# Nanobody substitutions against bacterial reductive dehalogenase subunit A

Target, reductive dehalogenase subunit A: MTVTRFQDFPLADRDREWDGDSAEQRVRKWAGAEDEPNAAYRDAHVWYDGEKPENFTSYKLLFADVIGGELKAVPRAVMAAGNVMQGGRGGVDLPPGDIDRVKNHLARYYQKMGETAPWDR

Starting nanobody, numbered sequentially along the chain: QVQLQESGGGLVQAGGSLRLSCAASGSILVFSTMGWYRQAPGKLRELVAAISSGGSTNYADSVKGRFTISRDNAKNTVYLQMNSLKAEDTAVYYCNAKGSYHKLDLNYWGQGTQVTVSS

The two are predicted to dock like this:
Amino acid sequence: MTVTRFQDFPLADRDREWDGDSAEQRVRKWAGAEDEPNAAYRDAHVWYDGEKPENFTSYKLLFADVIGGELKAVPRAVMAAGNVMQGGRGGVDLPPGDIDRVKNHLARYYQKMGETAPWDR
Amino acid sequence: QVQLQESGGGLVQAGGSLRLSCAASGSILVFSTMGWYRQAPGKLRELVAAISSGGSTNYADSVKGRFTISRDNAKNTVYLQMNSLKAEDTAVYYCNAKGSYHKLDLNYWGQGTQVTVSS
């Protein structure tokens, strides 16, 4: 159970629309990961299941897209993930020990956008 | 942040009707399932009704024919029309929304709204 390392990817435009399914497909192709996940594919997600790294379903909270041939963090994706992590009663299906680490990873992209993550306001 | 806000609860006489509403705010998601659960004092929380984003419904046997669940996907809102209410329907009713966000499973609950059916 592992939160990915912060890679400080460049930001896409703030207004860029976020479509996670389309972005995932472009990231697979860009990473050379169409047949199986690899490190480049993993780094575009906030969290992955380190016990089953060979499964595409082990990778959660995609936040990046390929734009002009470059991998970029998408502001709307970061904010959508933040809204999900700050959500109401009940919550997300992540190990409890990883919740703060996921939030900290996202908060670094919030900071890069000149924003404060919802849980730090 | 994602919030579920229930409304429409209250006190009603047996045989009466109530309509519960629950709006999910702060989310761009269309939840795969929305529904209502209830919990009476000293009892376990139980499913009342659920509805998928495609409109498929599921009801507890105790409410079939009396309660109707519906949803408005554009408003991210689920409704429960409760007719022919009985004292046994007295409980706190909780809104529930289930879905996923990029492979992450989500399961959110509302604060609950009291329904009290008097004889």
């Amino acid at each position: 159970m592992t939160v990915t390392r912060f890679q400080d990817f460049p930001l896409a435009d703030r207004d860029r629309e976020w479509d996670g399914d389309s972005a995932e497909q472009r990231v697979r192709k860009w990473a050379g990961a169409e047949d199986e996940p690899n490190a480049a594919y993993r780094d575009a997600h906030v969290w992955y299941d380190g016990e089953k790294p060979e499964n595409f379903t082990s990778y959660k909270l995609l936040f990046a897209d390929v734009i002009g041939g470059e991998l970029k963090a998408v502001p709307r994706a970061v904010m959508a993930a933040g809204n999900v992590m700050q959500g109401g009663r009940g919550g997300v299906d992540l190990p409890p020990g990883d919740i703060d680490r996921v939030k900290n990873h996202l908060a670094r992209y919030y900071q890069k956008m000149g924003e404060t993550a919802p849980w730090d306001r | 942040q994602v919030q579920l806000q229930e409304s429409g609860g209250g006190l009603v006489q047996a045989g009466g009707s109530l309509r519960l509403s629950c709006a999910a705010s702060g989310s761009i998601l269309v939840f795969s399932t929305m529904g209502w659960y209830r919990q009476a004092p000293g009892k376990l929380r139980e499913l009342v009704a659920a509805i998928s984003s495609g409109g498929s419904t599921n009801y507890a046997d105790s409410v079939k024919g009396r309660f109707t669940i519906s949803r408005d996907n554009a408003k991210n809102t689920v409704y429960l029309q409760m007719n022919s209410l009985k004292a046994e329907d007295t409980a706190v009713y909780y809104c529930n929304a289930k879905g996923s966000y990029h492979k992450l499973d989500l399961n959110y609950w509302g604060q609950g709204t009291q329904v009290t059916v008097s004889s």

All structures and changes in binding described here are computed predictions, and none has been checked by experiment.

## K to G at position 103, L to I at position 104

In the binder's CDR3 loop, K103 hydrogen-bonds to target Y41 and the F56 backbone, while L104 rests against target K60, L61, V92 and L94. The mutant ranks far lower than the starting design, which remains the incumbent. No reliable complex is modelled, and the effects of the two substitutions cannot be separated.

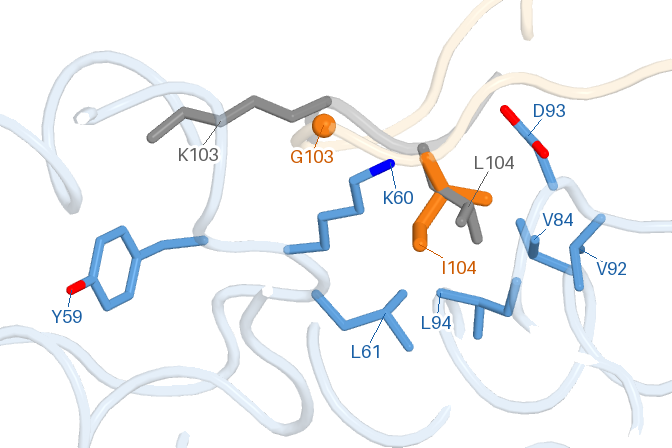
K to G at position 103 and L to I at position 104, with old side chains gray, new ones orange, and target residues including K60, L61 and V92 blue. In every panel, a dashed line is a polar contact in that particular model; a bond that most other predictions lack is treated as absent in the text.

## L to Y at position 106

CDR3 residue L106 touches target V84 and V92. Predicted binding is essentially unchanged, so leucine stays. The tyrosine keeps V84 but loses V92. Elsewhere, binder L29 and L104 gain contacts while Q1, V2 and D105 lose some, and these shifts may cancel out.

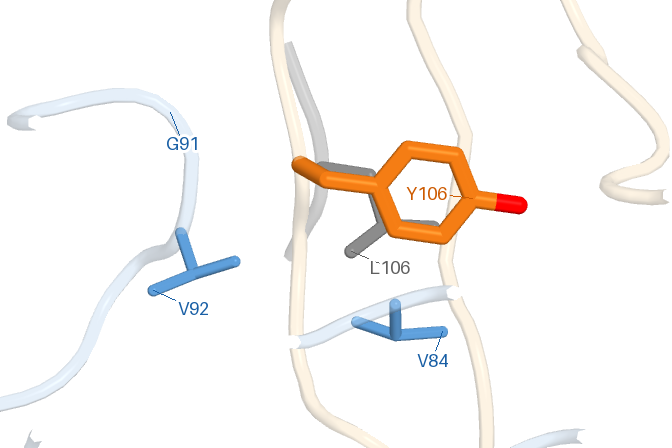
L to Y at position 106, beside target V84, G91 and V92.

## L to R at position 104, D to S at position 105

Binder L104 occupies a largely hydrophobic patch, and D105 pairs backbone to backbone with target D93 despite their like charges. The result is a large predicted loss, with no dependable binding geometry. Placing a charge among target L61, V92 and L94 could be costly, although the serine may also contribute.

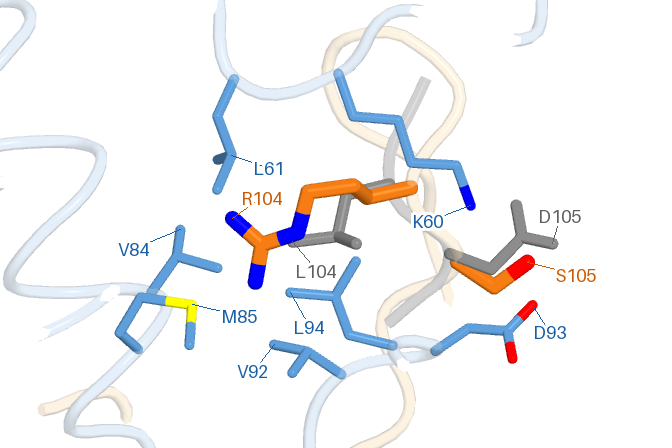
L to R at position 104 and D to S at position 105, overlaid on the incumbent's pose near target L61, V92 and D93.

## L to Y at position 104

Here only binder L104, which contacts target K60, L61, V92 and L94, is replaced. Predicted binding is sharply reduced. The mutant cannot be placed reliably, perhaps because a long ring with a polar tip does not fit the leucine's space.

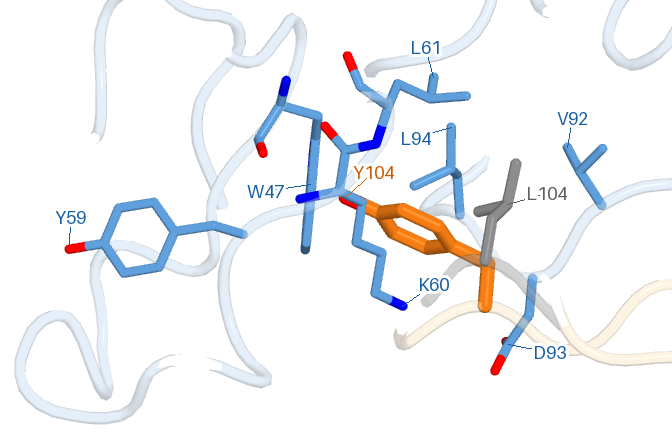
L to Y at position 104, overlaid on the incumbent's pose near target W47, L61 and L94.

## I to V at position 28, K to I at position 103

Binder I28, in CDR1, touches target A80, and K103 lies along target T57 while bonding to Y41 and F56. The pair ranks far lower and yields no trustworthy complex. Isoleucine cannot supply lysine's side-chain hydrogen bonds, a plausible cause that this mutant does not isolate.

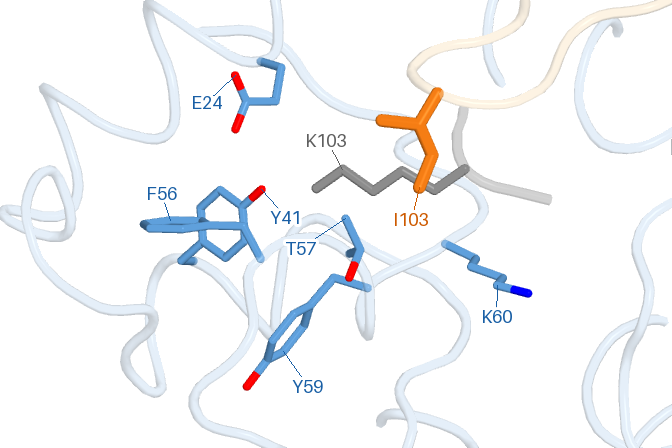
K to I at position 103, with target E24, Y41, F56 and T57.

## K to G at position 103

Binder K103, the partner of target Y41 and F56, now loses its side chain with nothing else altered. This is predicted to diminish binding greatly, and the binder's placement becomes uncertain. Lost hydrogen bonds and a looser loop are likely reasons, and this substitution alone could account for the first mutant's result.

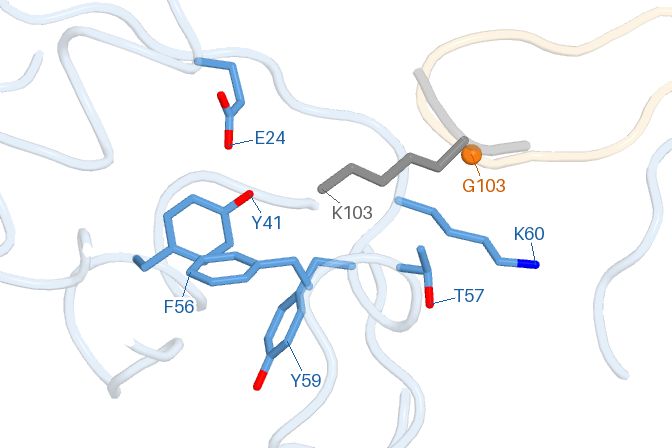
K to G at position 103, with target E24, Y41 and F56.

## D to G at position 105

Binder D105 presses against target D93, bringing two negative charges close together. Predicted binding is improved, and this mutant becomes the incumbent. G105 keeps the backbone pairing and gains a further hydrogen bond from its backbone to D93. Nearby, binder H102 bonds to target W18 but loses its packing against L62, and binder K103 meets target K60. Relief of charge repulsion probably underlies the gain.

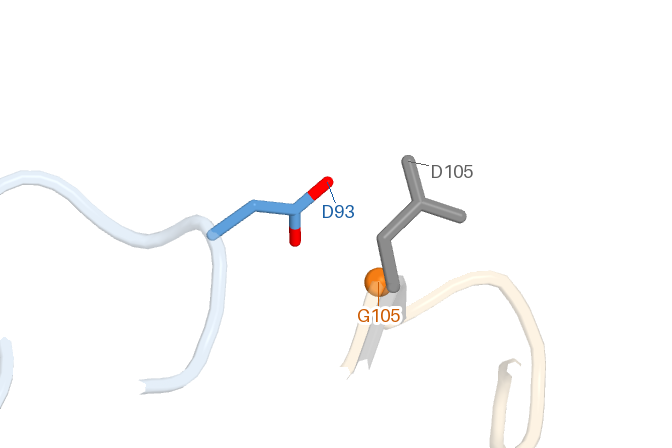
D to G at position 105, opposite target D93.

## N to V at position 107

CDR3 residue N107 pairs with target G91 through a backbone hydrogen bond. Valine brings a large predicted loss and leaves no credible bound model. The contacts do not explain this, since valine has the same backbone groups.

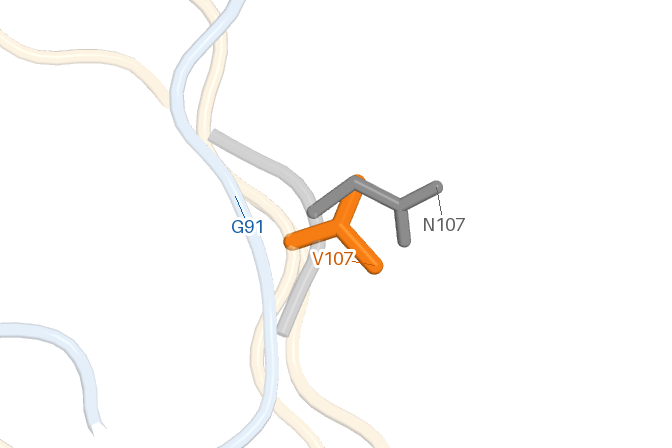
N to V at position 107, next to target G91.

## L to V at position 104

Binder L104 reaches into the patch around target L61, V92 and L94. With valine, the design ranks far below the incumbent, and its contacts cannot be assigned. Hydrophobicity alone seems insufficient, as valine is shorter and branches closer to the backbone.

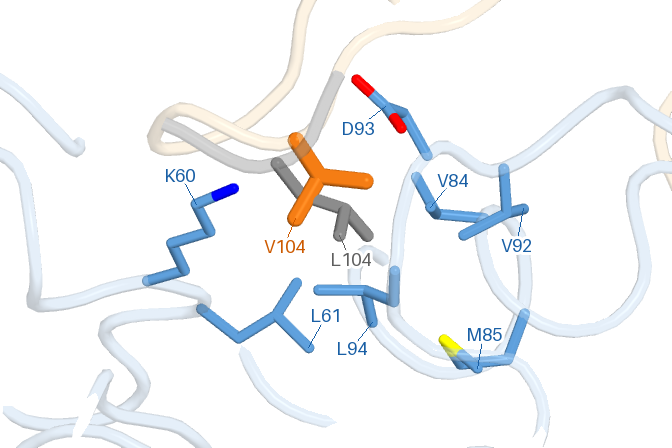
L to V at position 104, among target L61, V92 and L94.

## Y to W at position 101

In CDR3, Y101 hydrogen-bonds to target W18 and nestles against L61, A80, A81 and V84. Tryptophan is predicted to diminish binding severely. No convincing complex emerges, possibly because the larger ring crowds the site and lacks tyrosine's hydroxyl.

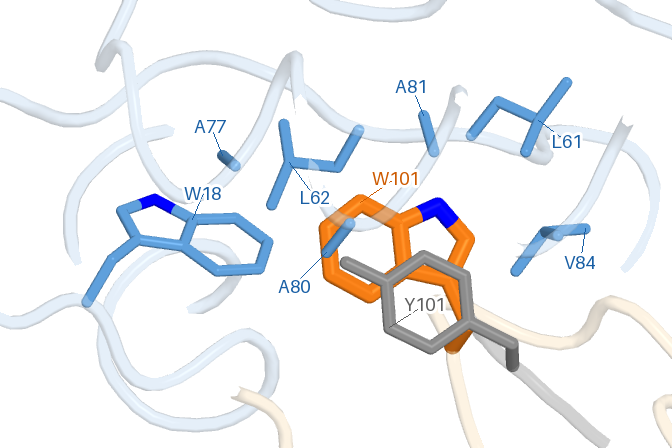
Y to W at position 101, with target W18, L61, A80 and V84.

## L to Y at position 104, alongside G105

Binder L104, against target L61, V92 and L94, is again replaced by tyrosine, now with glycine as its neighbor. The predicted loss is again large, with no reliable placement. Any flexibility from G105 apparently fails to make room for the ring.

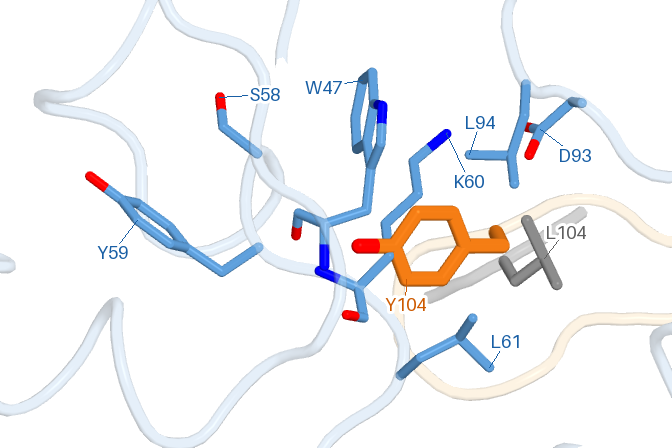
L to Y at position 104, superimposed on the incumbent's pose near target W47, K60 and L61.

## H to I at position 102

CDR3 residue H102 hydrogen-bonds to target W18, touches G20 and L61, and pairs with the L61 backbone. The mutant ranks far lower, and its bound geometry is unresolved. Isoleucine's branch next to the main chain may disturb that backbone pairing.

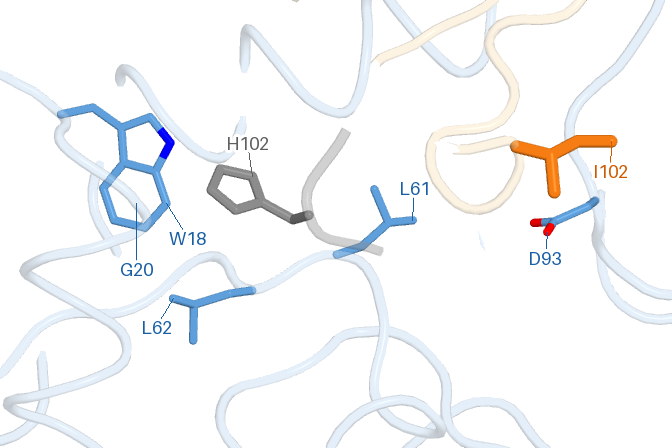
H to I at position 102, overlaid on the incumbent's pose near target W18, G20 and L61.

## G to Q at position 26

G26, in CDR1, only grazes target N83. Predicted binding is greatly reduced, and no dependable complex is found. So faint a contact offers no explanation, though an effect on loop shape is possible.

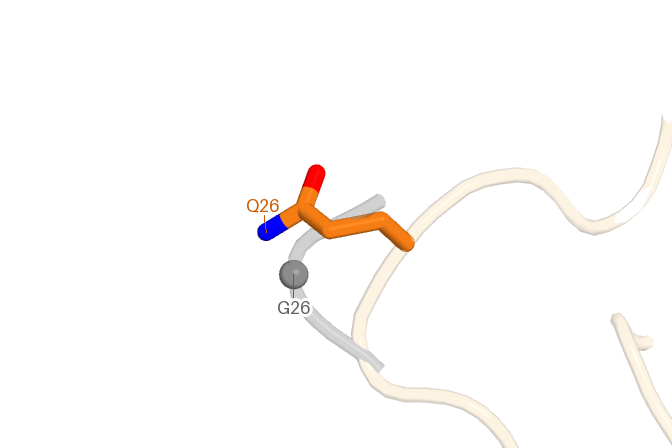
G to Q at position 26, overlaid on the incumbent's pose with no target residue close enough to draw.

## K to R at position 103, Y to F at position 108

In the incumbent, K103 forms a salt bridge with target E24 as well as its bonds to Y41 and F56. CDR3 residue Y108 bonds to the target V84 backbone and covers G87 and G88. The mutant ranks higher, and both substitutions are carried forward.

R103 keeps the lysine's partners and adds a hydrogen bond to the target Y59 backbone, while remaining near the like-charged target R28. F108 gives up the V84 bond and lies over target G87, G88 and G91. Arginine's extra hydrogen-bond donors may suit this polar site, but neither substitution can be credited alone.

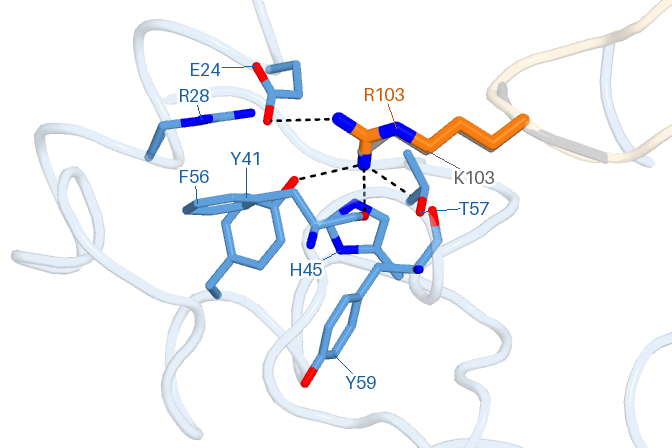
K to R at position 103, with target E24, Y41, F56 and Y59.

## G to Y at position 105, F to Y at position 108

Binder G105 bonds to target D93 through its backbone, and F108 covers the target's glycine-rich loop. Together the substitutions give a large predicted loss. Y105 keeps the backbone pairing and leans on D93 but lacks glycine's additional bond. Y108 regains the bond to target V84, while binder R103 loses contact with target K60. Earlier incumbents carry Y108, so bulk at 105 is the likelier, though unproven, cause.

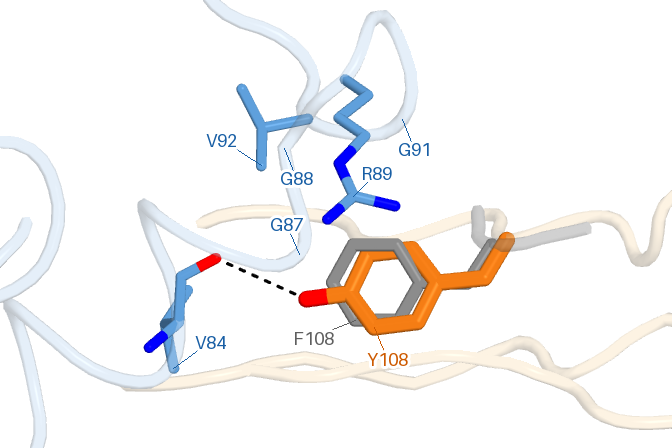
F to Y at position 108, with target V84, G87 and G91.

## S to G at position 100, L to Y at position 104

CDR3 residue S100 has no stable target contact, whereas L104 meets target L61, V92 and L94. This combination ranks far lower and cannot be positioned with confidence. The result matches the other Y104 mutants and says little about G100.

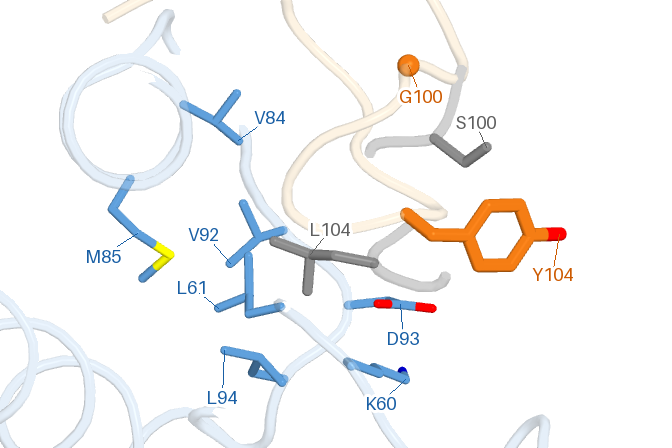
S to G at position 100 and L to Y at position 104, overlaid on the incumbent's pose near target L61, V92 and L94.

## G to V at position 26, F to T at position 108

Binder G26 skims target N83, and F108 spans target G87, G88 and G91. Predicted binding is reduced, so the incumbent stays. V26 now rests against N83, but T108 makes only a glancing contact with G91. Losing the flat ring over the glycine backbones may outweigh anything valine adds, though the effects are not separated.

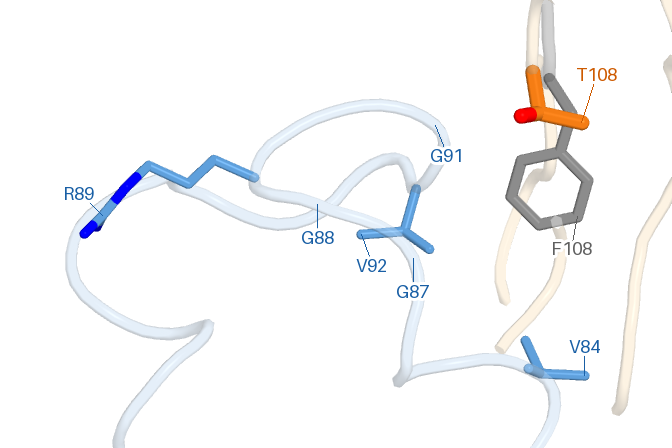
F to T at position 108, beside target G87, G88 and G91.

## H to M at position 102

Binder H102 hydrogen-bonds to target W18, lies against W18 and G20, and pairs with the L61 backbone. Methionine is predicted to boost binding and joins the incumbent. It loses the W18 hydrogen bond but keeps the backbone pairing, and it contacts target W18, G20, L61 and L62. A flexible, unbranched chain probably follows this surface in a way that isoleucine cannot.

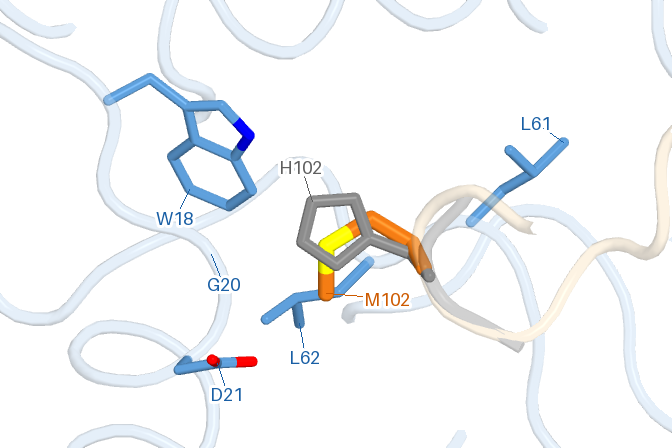
H to M at position 102, with target W18, G20, L61 and L62.

## L to K at position 106

Binder L106 sits against target V84. Lysine produces a large predicted loss, with no reliable bound arrangement. Because tyrosine is tolerated here, charge beside a hydrophobic surface is a likelier problem than size.

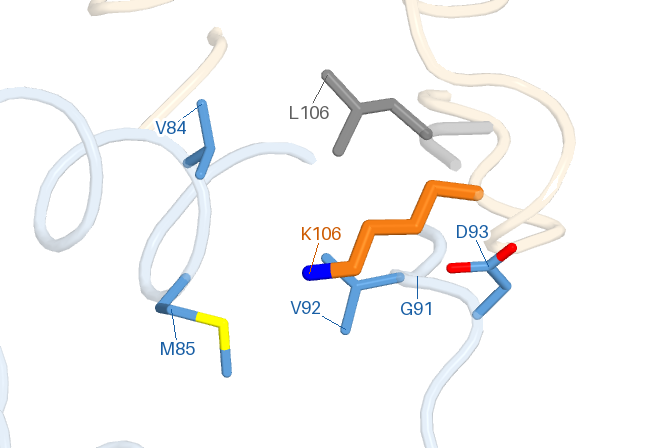
L to K at position 106, overlaid on the incumbent's pose near target V84, M85 and V92.

## The final design and what the predictions favor

The best design carries H to M at position 102, K to R at position 103, D to G at position 105 and Y to F at position 108. It ranks far higher than the start, and its interface is predicted with moderate confidence.

Final nanobody: QVQLQESGGGLVQAGGSLRLSCAASGSILVFSTMGWYRQAPGKLRELVAAISSGGSTNYADSVKGRFTISRDNAKNTVYLQMNSLKAEDTAVYYCNAKGSYMRLGLNFWGQGTQVTVSS

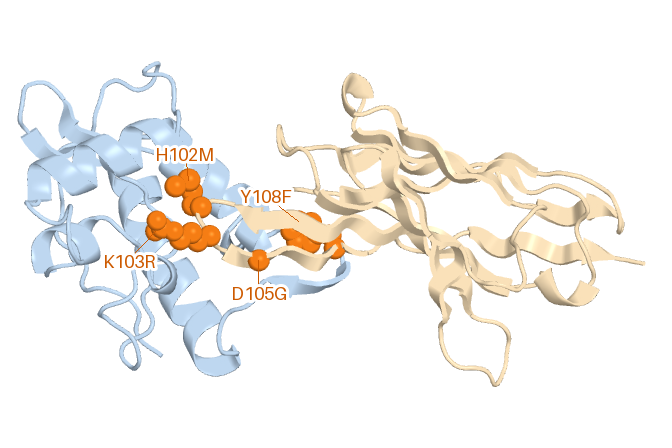
The final complex, with the target pale blue, the binder pale orange and side chains that differ from the start as orange spheres.

CDR3 carries most of the modelled interface. Binder positions 102, 105 and 107, together with framework W109, pair their backbones with target L61, D93, G91 and R89, respectively.

The predictions favor tyrosine at 101, a flexible hydrophobic chain at 102, and a long, positive hydrogen-bond donor at 103, facing target E24 and Y41. They also favor leucine in the hydrophobic patch at 104, glycine at 105, an uncharged, largely hydrophobic residue at 106, and probably an aromatic ring at 108.

They argue against stripping the side chain from 103, shortening or enlarging 104, and placing an acid at 105 or a positive charge at 106. Tryptophan at 101, isoleucine at 102, valine at 107 and glutamine at 26 each bring a large predicted loss, even though the last two replace residues whose side chains appear to do little at the interface.